# Mutating a minibinder against RecO

The target was the DNA repair protein RecO from Lactobacillales, possibly a single domain of it: MTINQATFPGIVLYQRPYKEKDLLVKIFTQPYGKRMFFVRNIHKPNNVLKQPSFAFVRAEYIGTINDRGFSFLKEVKSMTFPKHTMSDLEAMAYASYLCHLVDASMPDREVDQVLFTQLEQALDKIETGFNPAIISNILEVQLLAKFGVMPQLHACQICQEDQGIFDFSVIFDGLLCQKHFDRDPRRLHWPARAAHFVKLFSQINFANLQSIQLNSQSQAMIRRAIDDLYDEYVGLHLKSKSFIDKLANFSNPLD

The starting design was a 63-residue minibinder: MSLRELVKRYLRYYFGFSPFRLSFIFSNPSIARRLLSFFSKFFRFFGDDDRRDRRRDRDRDER

Predicted structure:
């Protein structure tokens, strides 16, 4: 199927040079899923598609949608250029990571308008000055479902208790309350604060999110807990994630 | 290799930035200066670890 002139909202996930003069751009489109777009003559200084093709840029694009081979970008109707994220290394690093993570989380052409909105809102929060590590942690927790894992992060898997101290159990695919820790001797032994925030992050709506202030120790505990889940259930090794780990170590060398 | 070129290699490798994106970034003197300042300190911090690992770009020239 080919749509010769489509107008659609999109978020650039990444780009690659194609020959000397052209560019391939992976765009997560709201109505058509992820698609690879060909951009002709990107080398020309006045090409109006240059900035709209940068990773984590959001725009309303006009182009051709093809189910076979490349799609094509023709024009940009409007663009939201993220000045802060384009100029701040931490914001840039986490925005790049989130785009790569979303790309890894689903196949091409799969339409997921909820995920599109989540990524859009996460990138907007980073752009407006929220802590990009915390924004990334929230989306990472919520993306577990896209990787085919469905851990229950709402309540104890045994008794449905939703208050108090929790830990995570791989055997039960979810949280255990303190009364039921003995049901899994191999539970992950998260600090109570880490379990609390992972549970909270699974329930957050980015649209309603207010500023979350966490000290560096709490952020490190949360980072470790989420890494435990990704190591256990996903097994993904992104280069952009490796840079984020180096960045965190550089900023807080205690660990 | 200059600090600028090393930073460009890092941004390509970890973030997948194209040469066109890199040219855009480094055409802004304020952004370029901030990135070079950050990465100068960043490479020094991790450069001590790299010396202990004995893996350098010059080892590629021996092939």
């Amino acid at each position: 199927m080919t749509i010769n002139q489509a107008t659609f909202p999109g978020i650039v996930l990444y780009q690659r040079p194609y020959k000397e003069k052209d560019l391939l751009v992976k765009i997560f489109t709201q109505p058509y899923g992820k698609r690879m777009f060909f951009v002709r003559n990107i080398h020309k200084p006045n090409n109006v598609l240059k900035q709209p093709s940068f990773a984590f840029v959001r725009a309303e694009y006009i182009g051709t949608i093809n189910d076979r081979g490349f799609s094509f970008l023709k024009e940009v109707k409007s663009m939201t250029f993220p000045k802060h994220t384009m100029s701040d290394l931490e914001a840039m690093a986490y925005a790049s990571y989130l785009c790569h993570l979303v790309d890894a989380s689903m196949p091409d052409r799969e339409v997921d308008q909820v995920l599109f909105t989540q990524l859009e809102q996460a990138l907007d929060k980073i752009e407006t000055g929220f802590n990009p590590a915390i924004i990334s942690n929230i989306l990472e927790v919520q993306l577990l479902a896209k990787f085919g894992v469905m851990p229950q992060l709402h309540a104890c898997q045994i008794c449905q208790e939703d208050q108090g101290i929790f830990d995570f159990s791989v055997i039960f695919d979810g949280l255990l309350c303190q009364k039921h820790f003995d049901r899994d001797p191999r539970r992950l032994h998260w600090p109570a604060r880490a379990a609390h925030f992972v549970k909270l992050f699974s329930q957050i709506n980015f649209a309603n999110l207010q500023s979350i202030q966490l000290n560096s120790q709490s952020q490190a505990m949360i980072r470790r807990a989420i890494d435990d889940l990704y190591d256990e259930y996903v097994g993904l090794h992104l280069k952009s994630k490796s840079f984020i780990d180096k960045l965190a170590n550089f900023s807080n060398p205690l660990d | 290799m200059s600090l600028r070129e090393l930073v460009k290699r890092y941004l390509r490798y970890y973030f997948g930035f194209s040469p066109f994106r890199l040219s855009f970034i480094f055409s802004n003197p304020s952004i370029a200066r901030r990135l070079l300042s950050f990465f100068s300190k960043f490479f020094r911090f991790f450069g001590d670890d790299d010396r202990r690992d004995r893996r350098r770009d010059r080892d590629r020239d021996e092939r």

The site was largely hydrophobic. The binder's first helix lay against RecO's Ala93, Ser96, Lys239 and Phe243, its second reached Leu23, Phe54, Phe56 and Met86, and its third covered Leu89, Leu247 and Phe250.

All structures and changes in binding came from computational prediction, with nothing measured at the bench. Each variant was compared with the reference, meaning the best design up to that point.

## Phe39 to Leu

Mutating the binder's Phe39 to Leu gave a far poorer predicted binder. The ring had rested on RecO's Leu89 and Phe243 from the third helix. The variant could not be placed reliably, but a shorter, branched side chain may have failed to span those two residues.

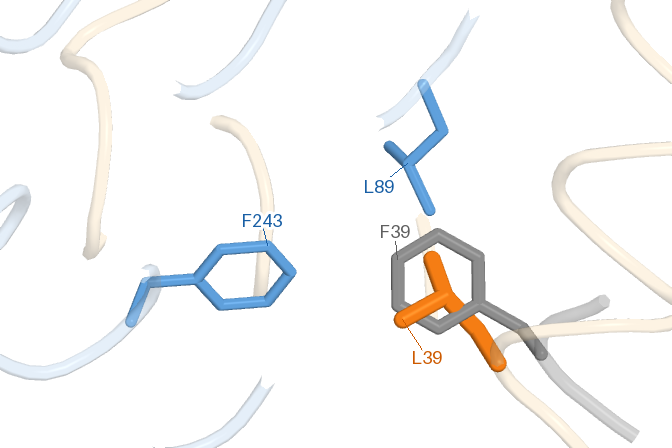
Phe39 to Leu beside Leu89 and Phe243, with the old side chain gray, the new one orange and target residues blue. Here and below, any dashes link polar atoms that lie close in one sampled model; the description keeps to bonds found in a majority of the models.

## Phe15 to Leu

Phe15 to Leu, in the first helix, made a better predicted binder and became the reference. Leucine kept the contacts with RecO's Ala93, Ser96 and Phe243 and added Ser240, while giving up Leu89, Met92 and a backbone hydrogen bond to His100. The binder's Phe17 also reached the target's Phe56. A compact hydrophobic group probably sat more comfortably here than the ring.

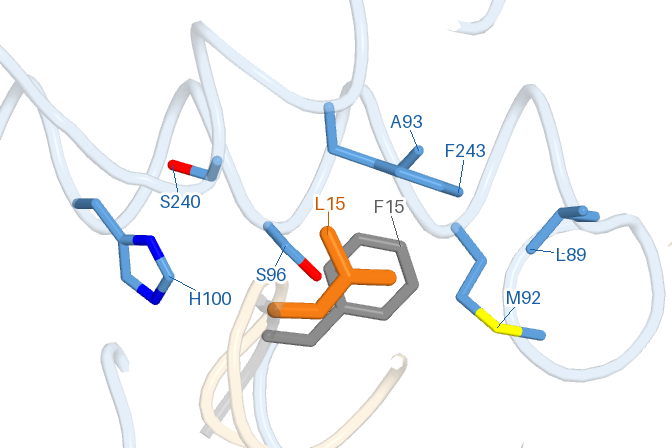
Phe15 to Leu among the target's Leu89, Met92, Ala93, Ser96, His100, Ser240 and Phe243.

## Leu15 to Lys

With Leu15 changed to Lys, the design was a much poorer predicted binder. No dependable pose emerged. Leucine had nestled against RecO's Ala93, Ser96, Ser240 and Phe243, where burying a charge without an acidic partner would probably be costly.

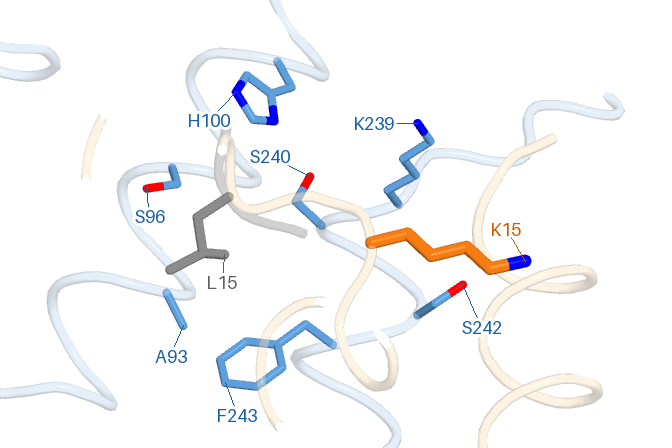
Leu15 to Lys, overlaid on the reference pose, near the target's Ala93, Ser96, Ser240 and Phe243.

## Phe45 to His

Phe45 to His left predicted binding essentially unchanged. This third-helix residue had touched RecO's Asn249, Phe250 and Pro253, and histidine retained only Phe250. The other contacts apparently mattered little, and the reference kept Phe45.

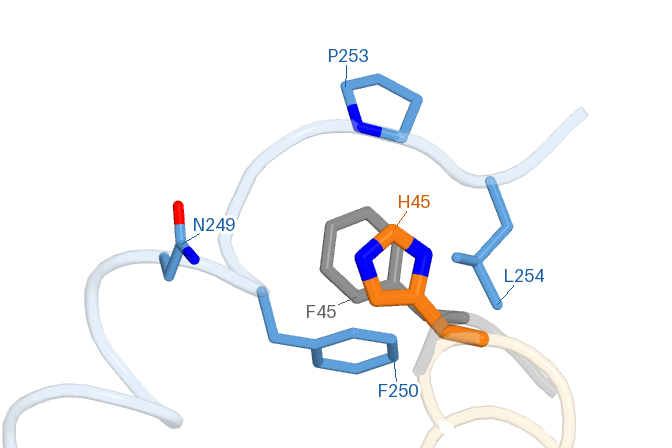
Phe45 to His beside the target's Asn249, Phe250 and Pro253.

## Phe39 to Met

The Phe39 to Met variant was a comparable predicted binder and was not carried forward. Methionine reached both Leu89 and Phe243 on RecO, as the ring had, although the binder's Arg34 lost its hydrogen bond to the target's Ser87 backbone. A long, flexible chain could seemingly stand in for the aromatic ring.

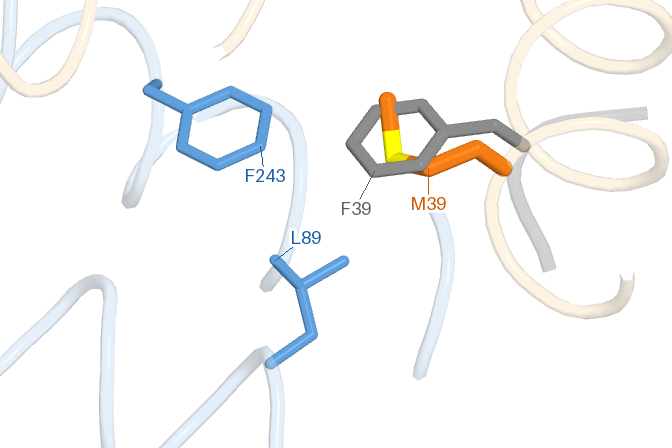
Phe39 to Met with the target's Leu89 and Phe243.

## Phe39 to Val

Phe39 to Val produced a far poorer predicted binder. Valine only grazed RecO's Leu89 and lost Phe243 altogether. Together with the leucine and methionine results, this suggested that position 39 needed reach as well as hydrophobicity.

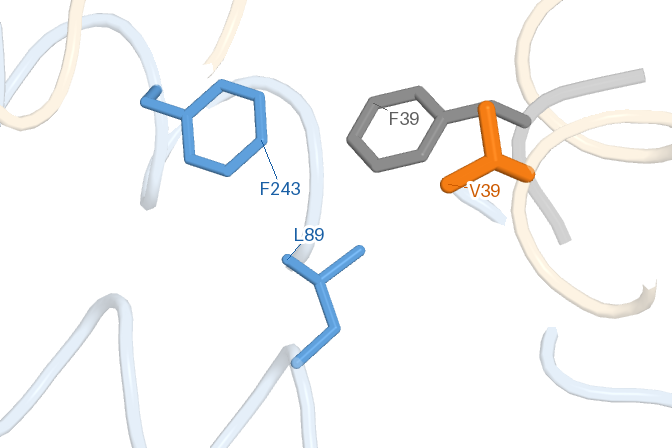
Phe39 to Val with the target's Leu89 and Phe243.

## Phe24 to Tyr

Changing Phe24 to Tyr, in the second helix, made neither a better nor a poorer predicted binder. The ring stayed against RecO's Phe54 and Phe81, and its contact with Gln51 became a hydrogen bond. That bond may only have repaid the cost of taking a hydroxyl out of water. Phe24 remained.

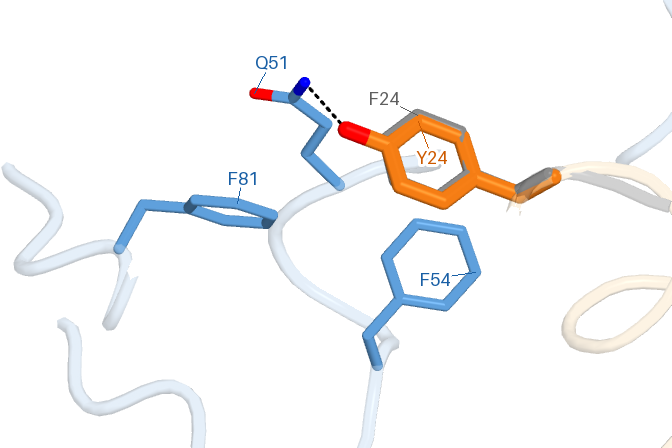
Phe24 to Tyr among the target's Gln51, Phe54 and Phe81.

## Arg21 to Gln

Arg21 to Gln yielded a better predicted binder, which took over as the reference. Arginine had lain across RecO's Phe54, Phe56 and Met86 from the second helix. Glutamine let go of Phe56, kept the other two and hydrogen-bonded to the Ala55 backbone. Nearby, the binder's Phe17 gained the target's Ala55, Phe24 gained Met86, and Ser18 added a backbone hydrogen bond to Gln15. A neutral amide with a polar partner plausibly suited this greasy patch better than a bulky charge.

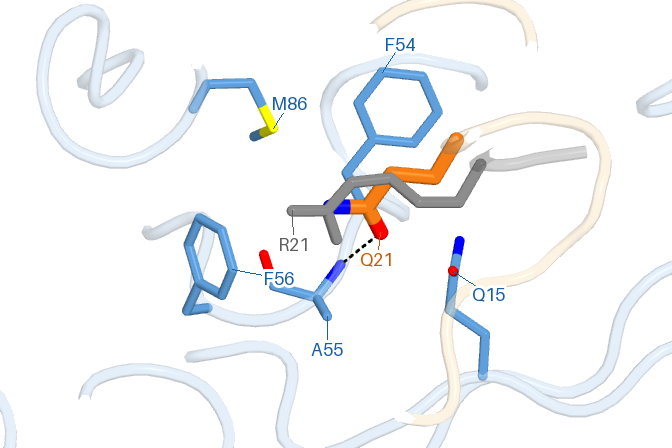
Arg21 to Gln near the target's Phe54, Ala55, Phe56 and Met86.

## Ser18 to Thr

Predicted binding held steady when Ser18 became Thr, so serine stayed. This loop residue kept one hydrogen bond to RecO's Gln15, lost the backbone one, and picked up contacts with Arg16 and Pro17. The gains and losses appeared to cancel.

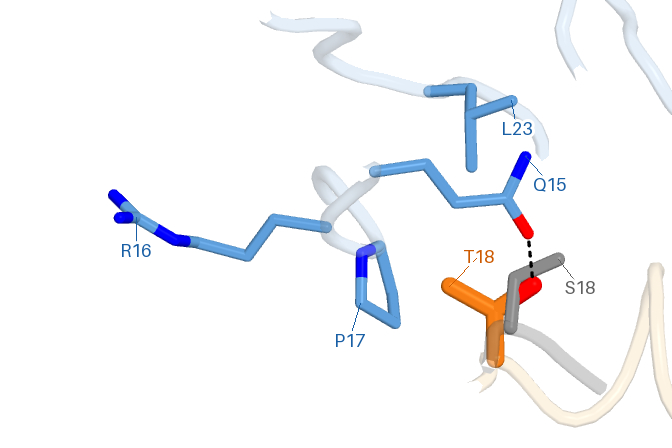
Ser18 to Thr beside the target's Gln15, Arg16 and Pro17.

## Arg63 to Tyr

Arg63 to Tyr gave an equivalent predicted binder and was not retained. Neither side chain, at the binder's C-terminus, made lasting contact with RecO, which probably explained the indifference.

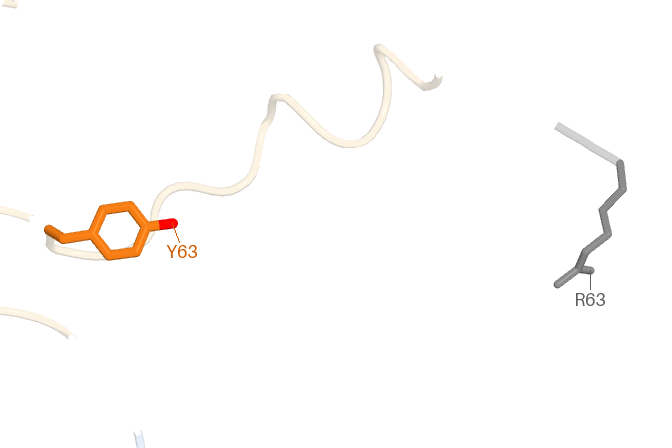
Arg63 to Tyr, with the old binder overlaid on the new pose and no target residue near enough to draw.

## Phe38 to Glu

A poorer predicted binder resulted from Phe38 to Glu. The third-helix ring had covered RecO's Leu89, Leu247 and Phe250, whereas glutamate held only Leu89. The binder's Arg34 also traded its hydrogen bond to the target's Ser87 for contact with Asp88. A carboxylate was presumably ill suited to so nonpolar a surface.

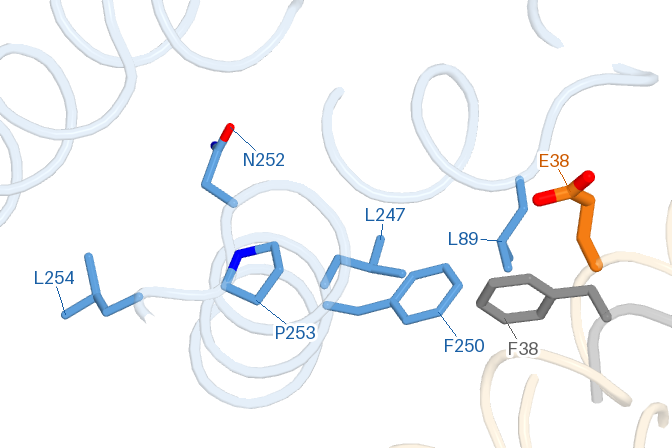
Phe38 to Glu near the target's Leu89, Leu247 and Phe250.

## Phe17 to Leu

Phe17 to Leu was about as good a predicted binder as the reference, which stayed in place. From the loop after the first helix, leucine still met RecO's Phe56 and Met92 but lost Ala55, and several neighboring contacts shifted. Hydrophobic cover seemed to count for more here than aromaticity.

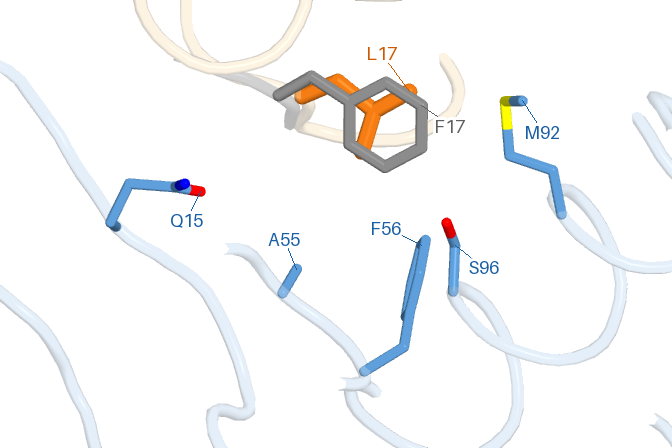
Phe17 to Leu beside the target's Ala55, Phe56 and Met92.

## Ile25 to Ala

Trimming Ile25 to Ala made the design a poorer predicted binder. In the reference, this second-helix isoleucine leaned on RecO's Met86 and Met92, while alanine had no persistent contact. The binder's Gln21 slipped off Met86 too, suggesting that isoleucine both filled space and steadied its neighbors.

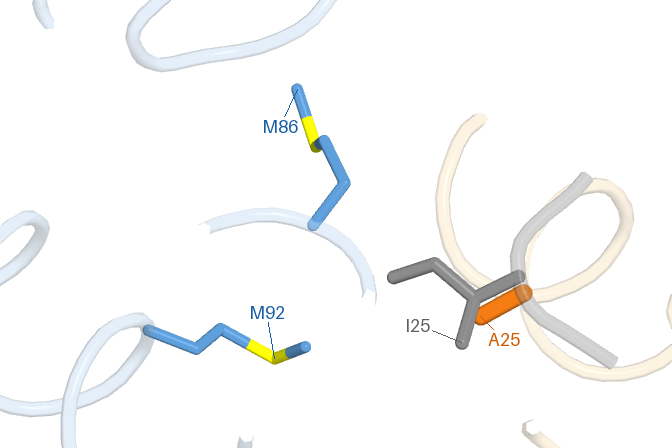
Ile25 to Ala with the target's Met86 and Met92.

## Gln21 to Ser

The variant carrying Gln21 to Ser was a poorer predicted binder. Serine hydrogen-bonded to RecO's Gln15, but gave up Phe54, Met86 and the bond to the Ala55 backbone. Being neutral and polar was evidently not enough, and glutamine's length probably let it pack and hydrogen-bond at once.

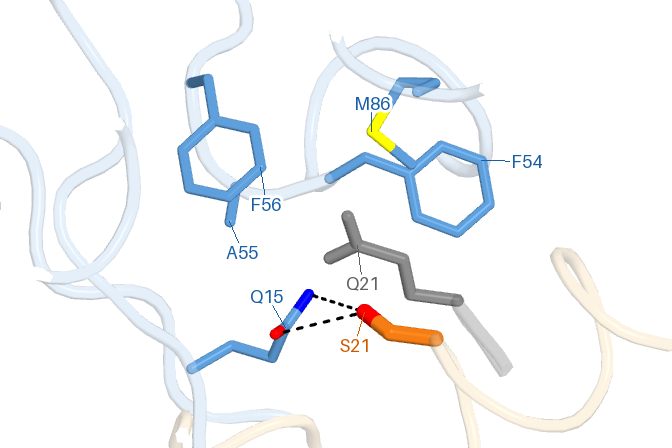
Gln21 to Ser near the target's Gln15, Phe54, Ala55 and Met86.

## Lys41 to Arg

Lys41 to Arg made no appreciable difference to predicted binding, and lysine was kept. Both side chains merely brushed RecO's Phe250 from the third helix, so exchanging one positive charge for another likely changed little.

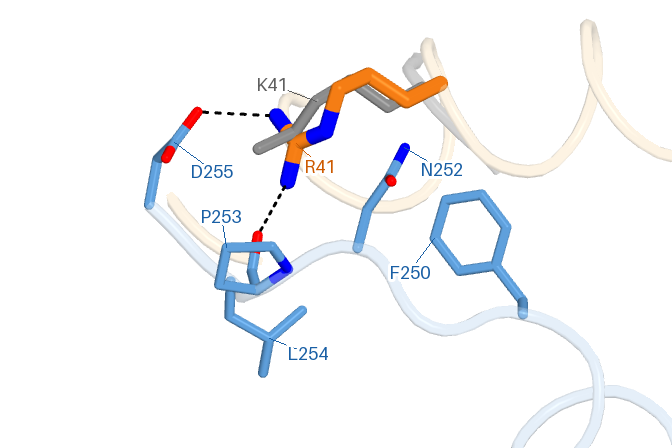
Lys41 to Arg near the target's Phe250.

## The resulting design and what RecO favors

The best design combined Phe15 to Leu with Arg21 to Gln. It was a far better predicted binder than the start, with a confidently modelled interface.

Its sequence was: MSLRELVKRYLRYYLGFSPFQLSFIFSNPSIARRLLSFFSKFFRFFGDDDRRDRRRDRDRDER

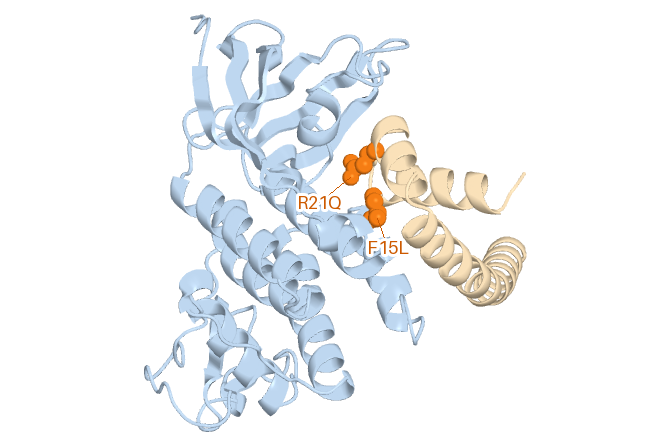
The final complex, with RecO pale blue, the binder pale orange and the side chains of Leu15 and Gln21 as orange spheres.

The predictions favored hydrophobic side chains sized to their surroundings. Binder position 15 did best with leucine against RecO's Ala93, Ser96 and Phe243. Position 39 needed the reach of Phe or Met to bridge Leu89 and Phe243. Phe38 was preferred over the target's Leu89, Leu247 and Phe250, and Ile25 against Met86 and Met92. At position 21, the predictions favored glutamine, neutral and long enough to lie on RecO's Phe54 and Met86 while bonding to the Ala55 backbone.

Binder positions 17, 18, 24, 41, 45 and 63 each tolerated the one substitution tried, without predicted gain. The binder's Tyr14, Phe20 and Phe42 also lined the interface but went untested. The changes to avoid, by these predictions, were lysine at 15, glutamate at 38, shorter branched side chains at 39, and truncation at 21 or 25.